# Substitutions in a nanobody against a BrnT family toxin

The target is a bacterial BrnT family toxin: MLVEHPSPAGYDDPGLLAPWAARHLPRGIVIRFDPRKRHSTLEQRGLDFLDAERVFAGTTIEIPDRRRDYGEVRTICFGVLRGRAVIVVYTERNGIRHIISMRKANEREQRRFLPHLC

The starting nanobody, numbered sequentially along its chain: QLQLQESGPGLVKPSETLSLTCTVSGGSVTTLYYSWGWIRQPPGKGLEWIGDIYGDVISYYNPSLENRVTISVDTSKNQFSLKLSSVTAADTAVYYCARFRIFRTGRLEIDVRGQGTLVTVSS

Backbone model:
Amino acid sequence: MLVEHPSPAGYDDPGLLAPWAARHLPRGIVIRFDPRKRHSTLEQRGLDFLDAERVFAGTTIEIPDRRRDYGEVRTICFGVLRGRAVIVVYTERNGIRHIISMRKANEREQRRFLPHLC
Amino acid sequence: QLQLQESGPGLVKPSETLSLTCTVSGGSVTTLYYSWGWIRQPPGKGLEWIGDIYGDVISYYNPSLENRVTISVDTSKNQFSLKLSSVTAADTAVYYCARFRIFRTGRLEIDVRGQGTLVTVSS
């Protein structure tokens, strides 16, 4: 993780995260996932990875997942599913979103993000 | 105009906890798409990222420090803080609080930085 070297491109840098990046996606986004993780998440949490398309179709806030070096860019997506704040972690390759995990937002996350999602 | 100011003791005894506060004016610690955190510069060395927190909900720490460091936010005072436990002489450095711009790749860039405060670990 780099500390202090300003980007020459500044605000025009492709990849700089900005409020405009929190936009609705068109219908028909392609979703993939590990079927075993879909099954376990549905059983343990009552959340179906197939419903991630509905989350992405609404208003979202997205930030990079910086918890580890995964060898790929992973995105944390805060959104809404059937009136409930949820968090979807995914990676995107060639226009396909691969769902890694899905869970309910905790109370602190809801308080922080819900005002910007509804 | 956004300003950051560090405060806290400049002298800390070995084995004790270093505690610093950053007061933010001209903006909010909960502003979307920025992260807030701490960097330090030991004498004669380069800058070292300590950690940062996004929106009072997600914290990230330098792996070399992560078992000794806590960053927290007090949204009511518009402040964030650093606690570094079990300090030694190696923790002597100029400490800066900072606001970071976040890239989609996860790379951070310092956007605004405080003036810095020297913390000396000494008996």
């Amino acid at each position: 993780m780099l500390v202090e070297h300003p980007s020459p491109a500044g605000y025009d840098d492709p990849g700089l995260l900005a409020p405009w990046a929190a936009r609705h996606l068109p219908r028909g986004i392609v979703i993939r996932f590990d079927p075993r993780k879909r099954h376990s998440t549905l059983e343990q949490r009552g959340l179906d990875f197939l419903d991630a398309e509905r989350v992405f179709a609404g208003t979202t806030i997205e930030i990079p997942d910086r918890r580890r070096d995964y060898g790929e860019v992973r995105t944390i997506c805060f959104g809404v599913l059937r009136g409930r704040a949820v968090i979807v972690v995914y990676t995107e390759r060639n226009g396909i979103r691969h769902i890694i995990s899905m869970r309910k937002a905790n109370e602190r996350e809801q308080r922080r993000f819900l005002p910007h999602l509804c | 105009q956004l300003q950051l100011q560090e405060s806290g003791p400049g002298l800390v005894k070995p084995s004790e906890t270093l505690s610093l506060t950053c007061t933010v004016s001209g903006g909010s610690v909960t502003t979307l798409y920025y992260s807030w955190g701490w960097i330090r510069q030991p004498p004669g060395k380069g800058l070292e990222w300590i950690g940062d927190i996004y929106g009072d909900v997600i914290s990230y720490y330098n792996p070399s420090l992560e078992n000794r460091v806590t960053i927290s936010v007090d949204t009511s005072k518009n402040q964030f803080s650093l606690k570094l436990s079990s300090v030694t002489a190696a923790d002597t450095a100029v400490y800066y609080c900072a606001r970071f711009r976040i890239f989609r790749t996860g790379r951070l860039e310092i956007d605004v930085r405080g003036q810095g405060t020297l913390v000396t670990v000494s008996s």

Every structure and binding outcome here is predicted, and none is measured.

## 1. Y33K/D56G

The binder's Y33, in CDR1, rests against target L17, A18, P19 and I61, while its D56, in CDR2, forms a salt bridge and a backbone hydrogen bond with target R108. Per the model, Y33K/D56G probably leaves affinity about the same, so the starting nanobody remains the working design.

K33 meets target W20, and G56 keeps the backbone bond, which needs no side chain. Neither the ring nor the salt bridge seems essential, although a new hydrogen bond from binder Y60 to the target P64 backbone may compensate.

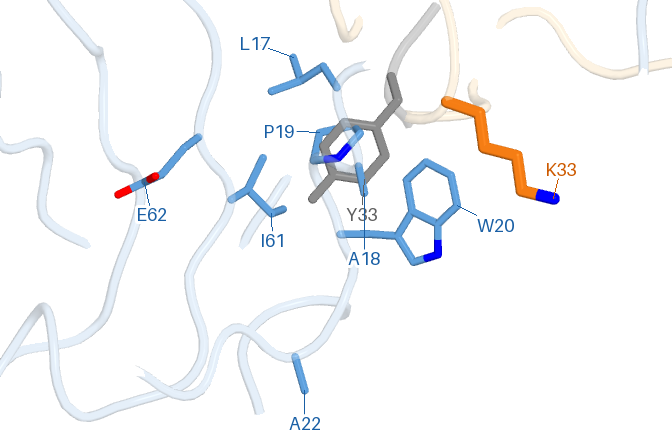
Y33K near target L17, P19, W20 and I61, with the old side chain gray, the new one orange and target residues blue. In every panel, a dashed line is a polar contact in that particular model; the description keeps to bonds found in a majority of the models.

## 2. Y33G/R104N

This variant strips Y33 of the ring that covers target P19 and its neighbors. It also shortens R104 in CDR3, which touches target L17 and pairs backbones with G15. Predicted binding suffers.

G33 only grazes the target, N104 moves to target D13, and the backbone bond between binder I102 and target L17 disappears. A loosened CDR3 is a plausible cause, though either substitution could be responsible.

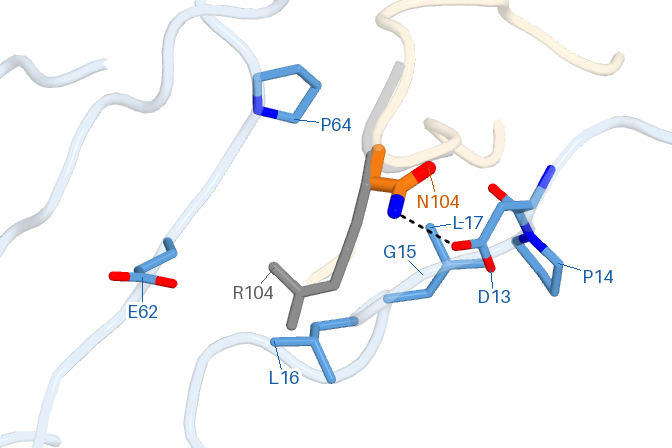
R104N near target D13, G15 and L17.

## 3. G55Q/R104K

G55 in CDR2 hydrogen-bonds through its backbone to target R112, and binder R104 lies along target G15 and L17. With G55Q/R104K in place, the target is predicted to be engaged about as well as by the working design, which is retained.

K104, still long and positive, reproduces the arginine's contacts. Q55 exchanges the backbone bond for packing against target R112 and F113, so there appears to be room for a neutral side chain.

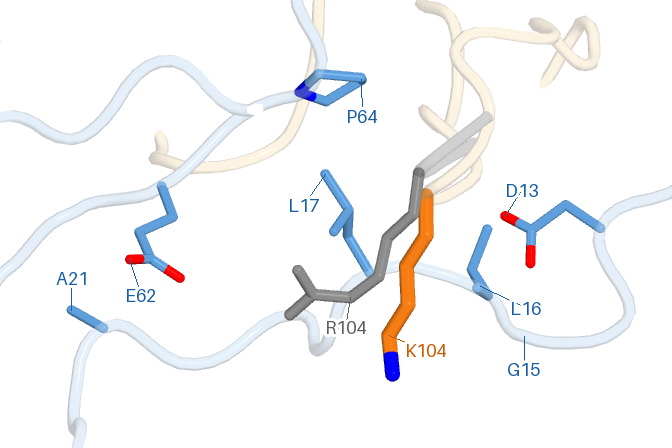
R104K beside target G15, L16 and L17.

## 4. T30Q/L32Q

Both positions belong to CDR1. T30 touches target R112 and bonds to it through the backbone, while L32 nestles among target I61, F113 and H116. The model suggests that T30Q/L32Q lowers affinity sharply.

The variant cannot be placed reliably, so its contacts are unknown. Burying a polar amide in the leucine's largely hydrophobic niche is probably costly, but T30Q may contribute too.

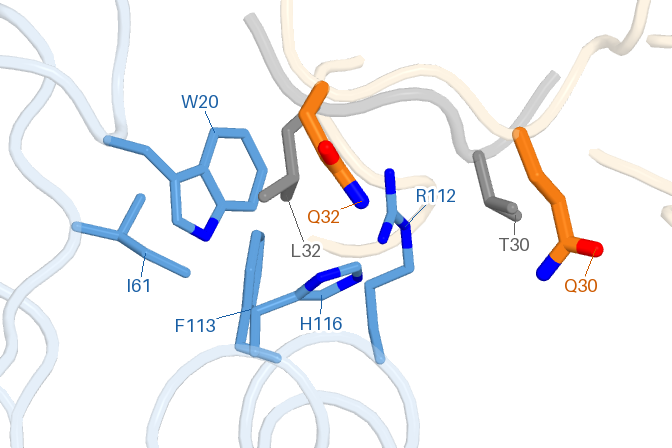
T30Q/L32Q with target I61, R112, F113 and H116.

## 5. L32N/V57D

Binder L32 shares target F113 with the CDR2 residue V57, which also contacts target R108, E109 and R112. With asparagine and aspartate at these positions, computed binding suffers greatly.

No dependable arrangement of the complex emerges. The nearby arginines might seem to invite an aspartate, but valine probably fits against their aliphatic stems and the F113 ring, where a charge would be poorly solvated. The two substitutions' effects cannot be separated.

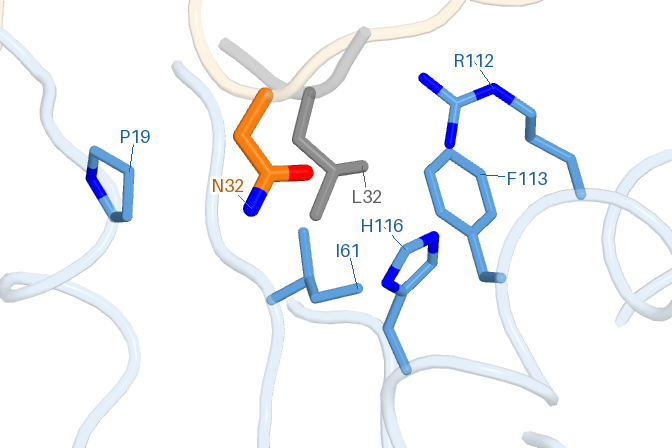
L32N, overlaid on the working design's pose, near target I61, F113 and H116.

## 6. Y54R/D56I

In CDR2, Y54 lies against target I63 and F113, and D56 pairs with target R108. With Y54R/D56I in place, modelled engagement is far worse than for the working design.

The binder's position becomes uncertain. Since variant 1 loses the D56 salt bridge without evident harm, suspicion falls mainly on putting a charge between two hydrophobic target residues, although a branched isoleucine could also strain the loop.

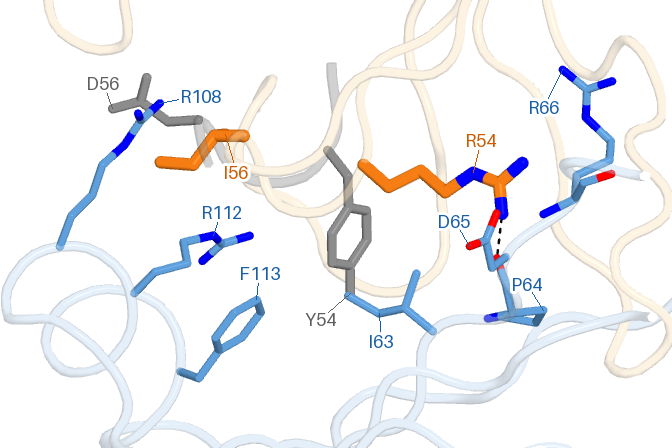
Y54R/D56I with target I63, R108 and F113.

## 7. R104K/L108G

Both substitutions fall in CDR3, where R104 contacts target G15 and L17, and L108 leans on target R66. Per the model, R104K/L108G probably lowers affinity.

Both new residues merely brush the target, and binder I102 loses its backbone bond and packing with target L17. Because R104K is tolerated in variant 3, the glycine is the likelier cause, perhaps by leaving the loop flexible and unsupported.

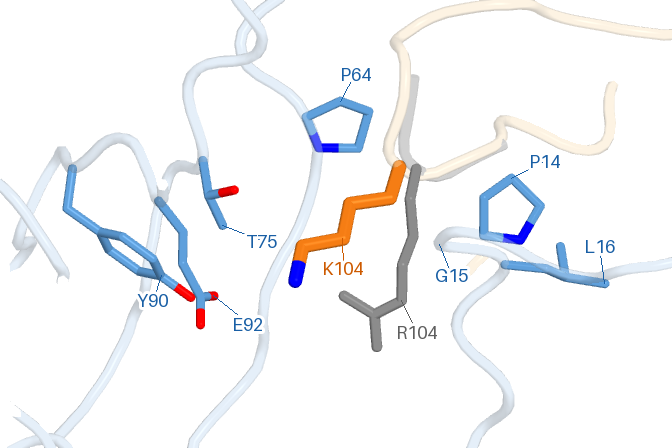
R104K near target G15, L16 and P64.

## 8. G106I/E109D

In CDR3, the G106 backbone bonds to target R66. Binder E109 runs along target H5, P6 and S7, hydrogen-bonding to the S7 backbone. Under G106I/E109D, binding is expected to weaken.

I106 touches target R66 without the bond, and the shorter D109 only skims target G10. The link between binder I102 and target L17 is lost again, suggesting that the disturbance spreads along the loop.

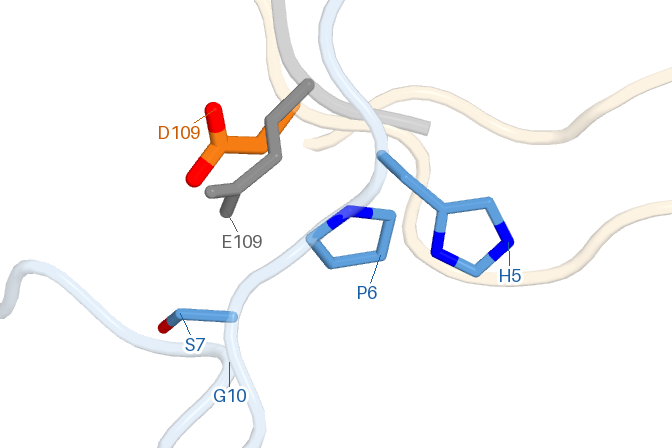
E109D with target H5, P6, S7 and G10.

## 9. Y33F/G55R

Y33F removes the hydroxyl from the ring beside target P19 and I61, and G55R adds a long cation where the binder backbone meets target R112. The variant is predicted to engage the target far less well than the working design.

There is no trustworthy structure to inspect. Position 55 accepts glutamine in variant 3, so repulsion from target R112 is a reasonable inference, without clearing Y33F.

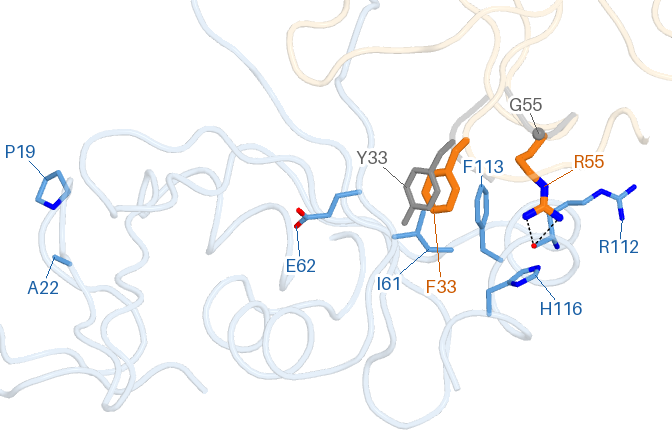
Y33F/G55R with target P19, I61, R112 and F113.

## 10. Y60F/R104K

Y60 in CDR2 sits against target R66 and R67, and binder R104 against target G15 and L17. Per the model, Y60F/R104K probably boosts affinity, and this variant becomes the working design.

F60 keeps both arginine contacts and adds target I63 and I76, while K104 preserves its predecessor's contacts. Binder I58 also reaches target I76, and binder E66 forms a salt bridge with target R68, though the bridge from binder R113 to target E4 is among the contacts lost. Shedding the hydroxyl may let the ring settle onto hydrophobic surface, but Y60F is not tested alone.

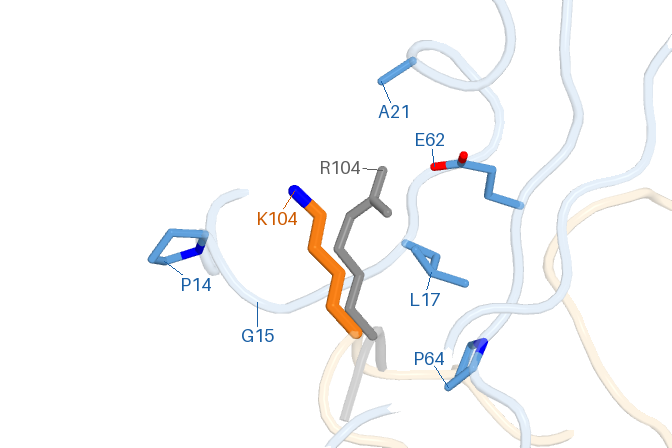
R104K with target G15, L17 and P64.

## 11. F103L/I110R

In the working design's CDR3, F103 covers target D13, G15 and L16, and I110 touches target L2. With F103L/I110R, predicted binding declines.

The binder shifts, and neither new residue holds a steady contact. Leucine may lack the broad, flat face that suits this target loop, and arginine is a poor partner for a leucine, so both substitutions could contribute.

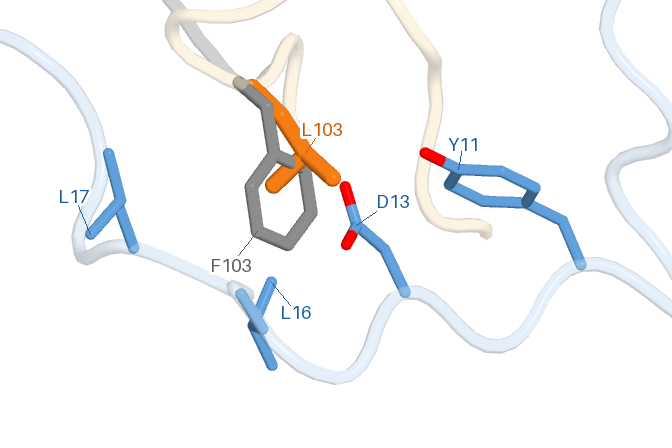
F103L near target D13, L16 and L17, with the earlier binder overlaid on the variant's pose.

## 12. S35N/V57Q

S35 in CDR1 scarcely reaches target R66, whereas binder V57 is tucked among target R108, E109 and F113. With S35N/V57Q in place, computed engagement is much poorer than for the working design.

The model finds no convincing placement. As in variant 5, a polar replacement for V57 accompanies a large loss, which suggests a need for a compact hydrophobe, though both variants carry a second substitution.

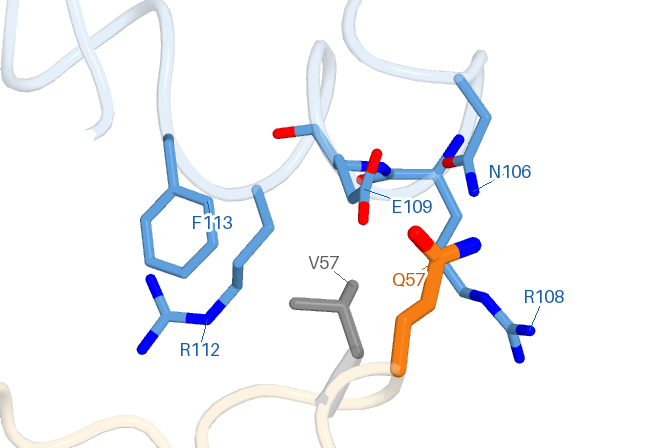
V57Q, overlaid on the working design's pose, among target R108, E109, R112 and F113.

## 13. G55K/R101W

Binder G55 makes its backbone bond to target R112, and R101 in CDR3 rests on target L16. According to the model, G55K/R101W probably lowers affinity a great deal.

K55 lies against target R112 and F113 without that bond, while W101 leaves target L16 for a glancing contact with D12. A cation beside target R112 echoes variant 9, although the bulky tryptophan may carry its own cost.

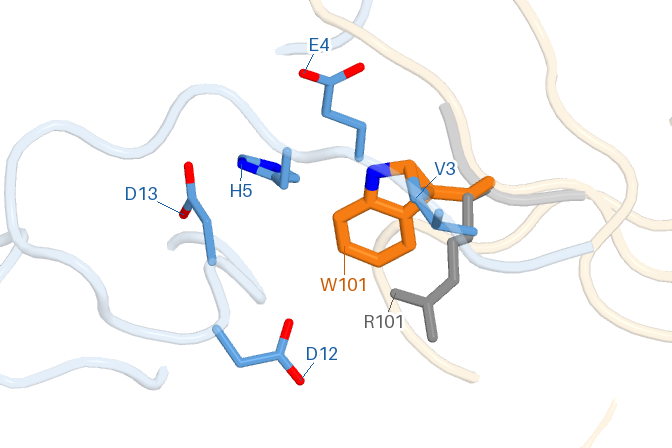
R101W near target D12 and D13, with the earlier binder overlaid on the variant's pose.

## 14. F60N/R101L

Binder F60 spans target I63, R66, R67 and I76, and binder R101 contacts target L16. In the case of F60N/R101L, modelled binding suffers.

N60 still touches target R66 and bonds to the R67 backbone, but it loses both isoleucines. L101 turns to target Y11, and the bridge from binder E66 to target R68 disappears. The added hydrogen bonding apparently does not repay these losses.

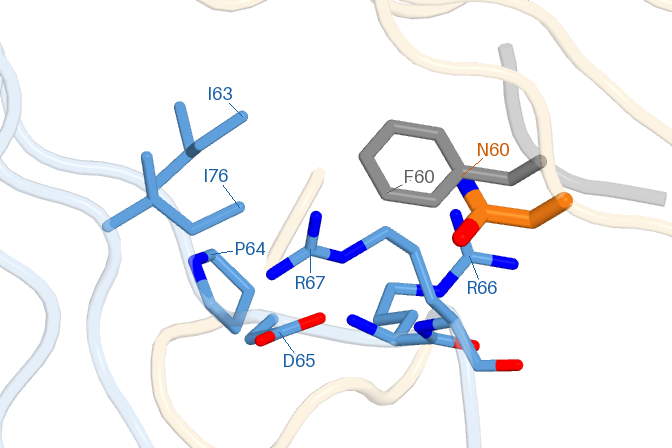
F60N with target I63, R66, R67 and I76.

## 15. Y33K/S59T

In the working design, Y33 contacts only target P19, and S59 in CDR2 lightly brushes target R67. With Y33K/S59T in place, the target is predicted to be engaged better, and both substitutions are carried forward.

K33 lies against target W20, whose aromatic face can favor a lysine's aliphatic chain and charge. T59 remains as marginal as the serine. Y33K also meets W20 in variant 1, without a net gain, so the contacts do not settle which substitution helps.

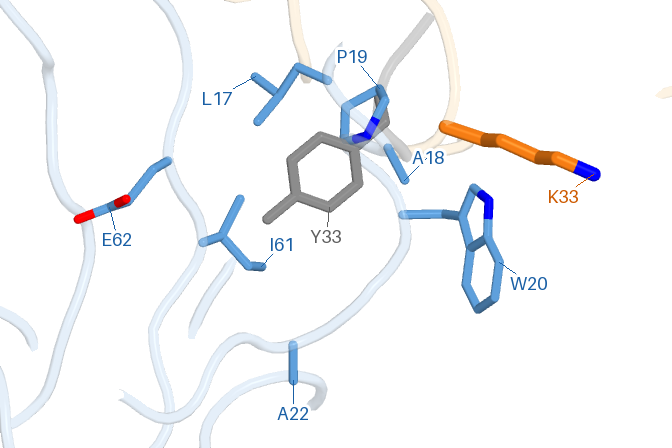
Y33K beside target P19 and W20.

## 16. T30E/S35E

Two glutamates enter CDR1, replacing T30, which touches target R112, and S35, at the fringe of target R66. Per the model, T30E/S35E probably lowers affinity severely.

No reliable complex is obtained, so contacts offer no explanation. Nearby arginines do not guarantee salt bridges: the longer side chains may not fit, or may bury their charges unpaired.

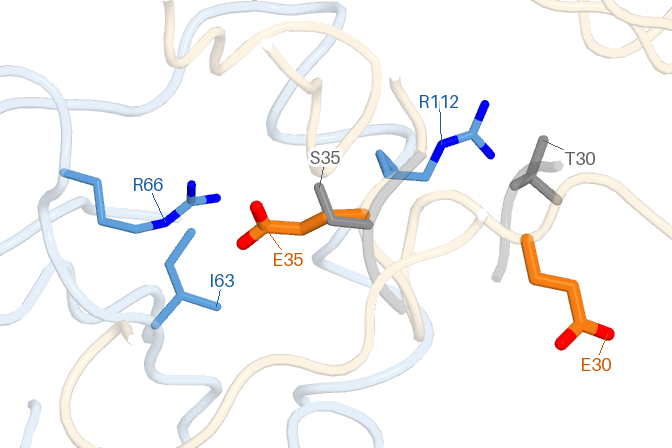
T30E/S35E, overlaid on the working design's pose, near target I63, R66 and R112.

## The final design and what the target wants

The best design is variant 15, which carries Y33K/S59T/Y60F/R104K and is predicted to bind far better than the starting nanobody.

Its sequence is: QLQLQESGPGLVKPSETLSLTCTVSGGSVTTLKYSWGWIRQPPGKGLEWIGDIYGDVITFYNPSLENRVTISVDTSKNQFSLKLSSVTAADTAVYYCARFRIFKTGRLEIDVRGQGTLVTVSS

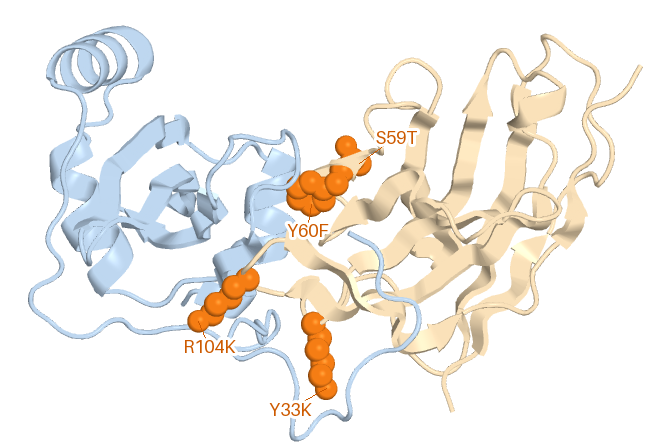
The final complex, with the target pale blue, the binder pale orange and the side chains that differ from the start as orange spheres.

The predictions favor a hydrophobic core around target F113 and I63. The binder supplies an aliphatic L32, an aromatic Y54 and a compact V57, and its F60 ring extends the patch toward target R66 and R67. Around that core, binder D52 pairs with target R66, and binder D56 with target R108 and R112, although the D56 charge appears dispensable.

They also favor a CDR3 that lies along target D13 to L17, with the backbone of binder I102 bonded to target L17. An aromatic F103, lysine or arginine at 104, G106 and L108 all accompany that fit. In CDR1, lysine at 33 is compatible with target W20.

The models argue against polar or charged replacements at binder positions 32, 54 and 57, positive charge at 55, larger polar residues at 30 and 35, loss of the ring at 60, and substitutions that loosen CDR3. Because every variant changes two residues, each of these preferences remains an inference.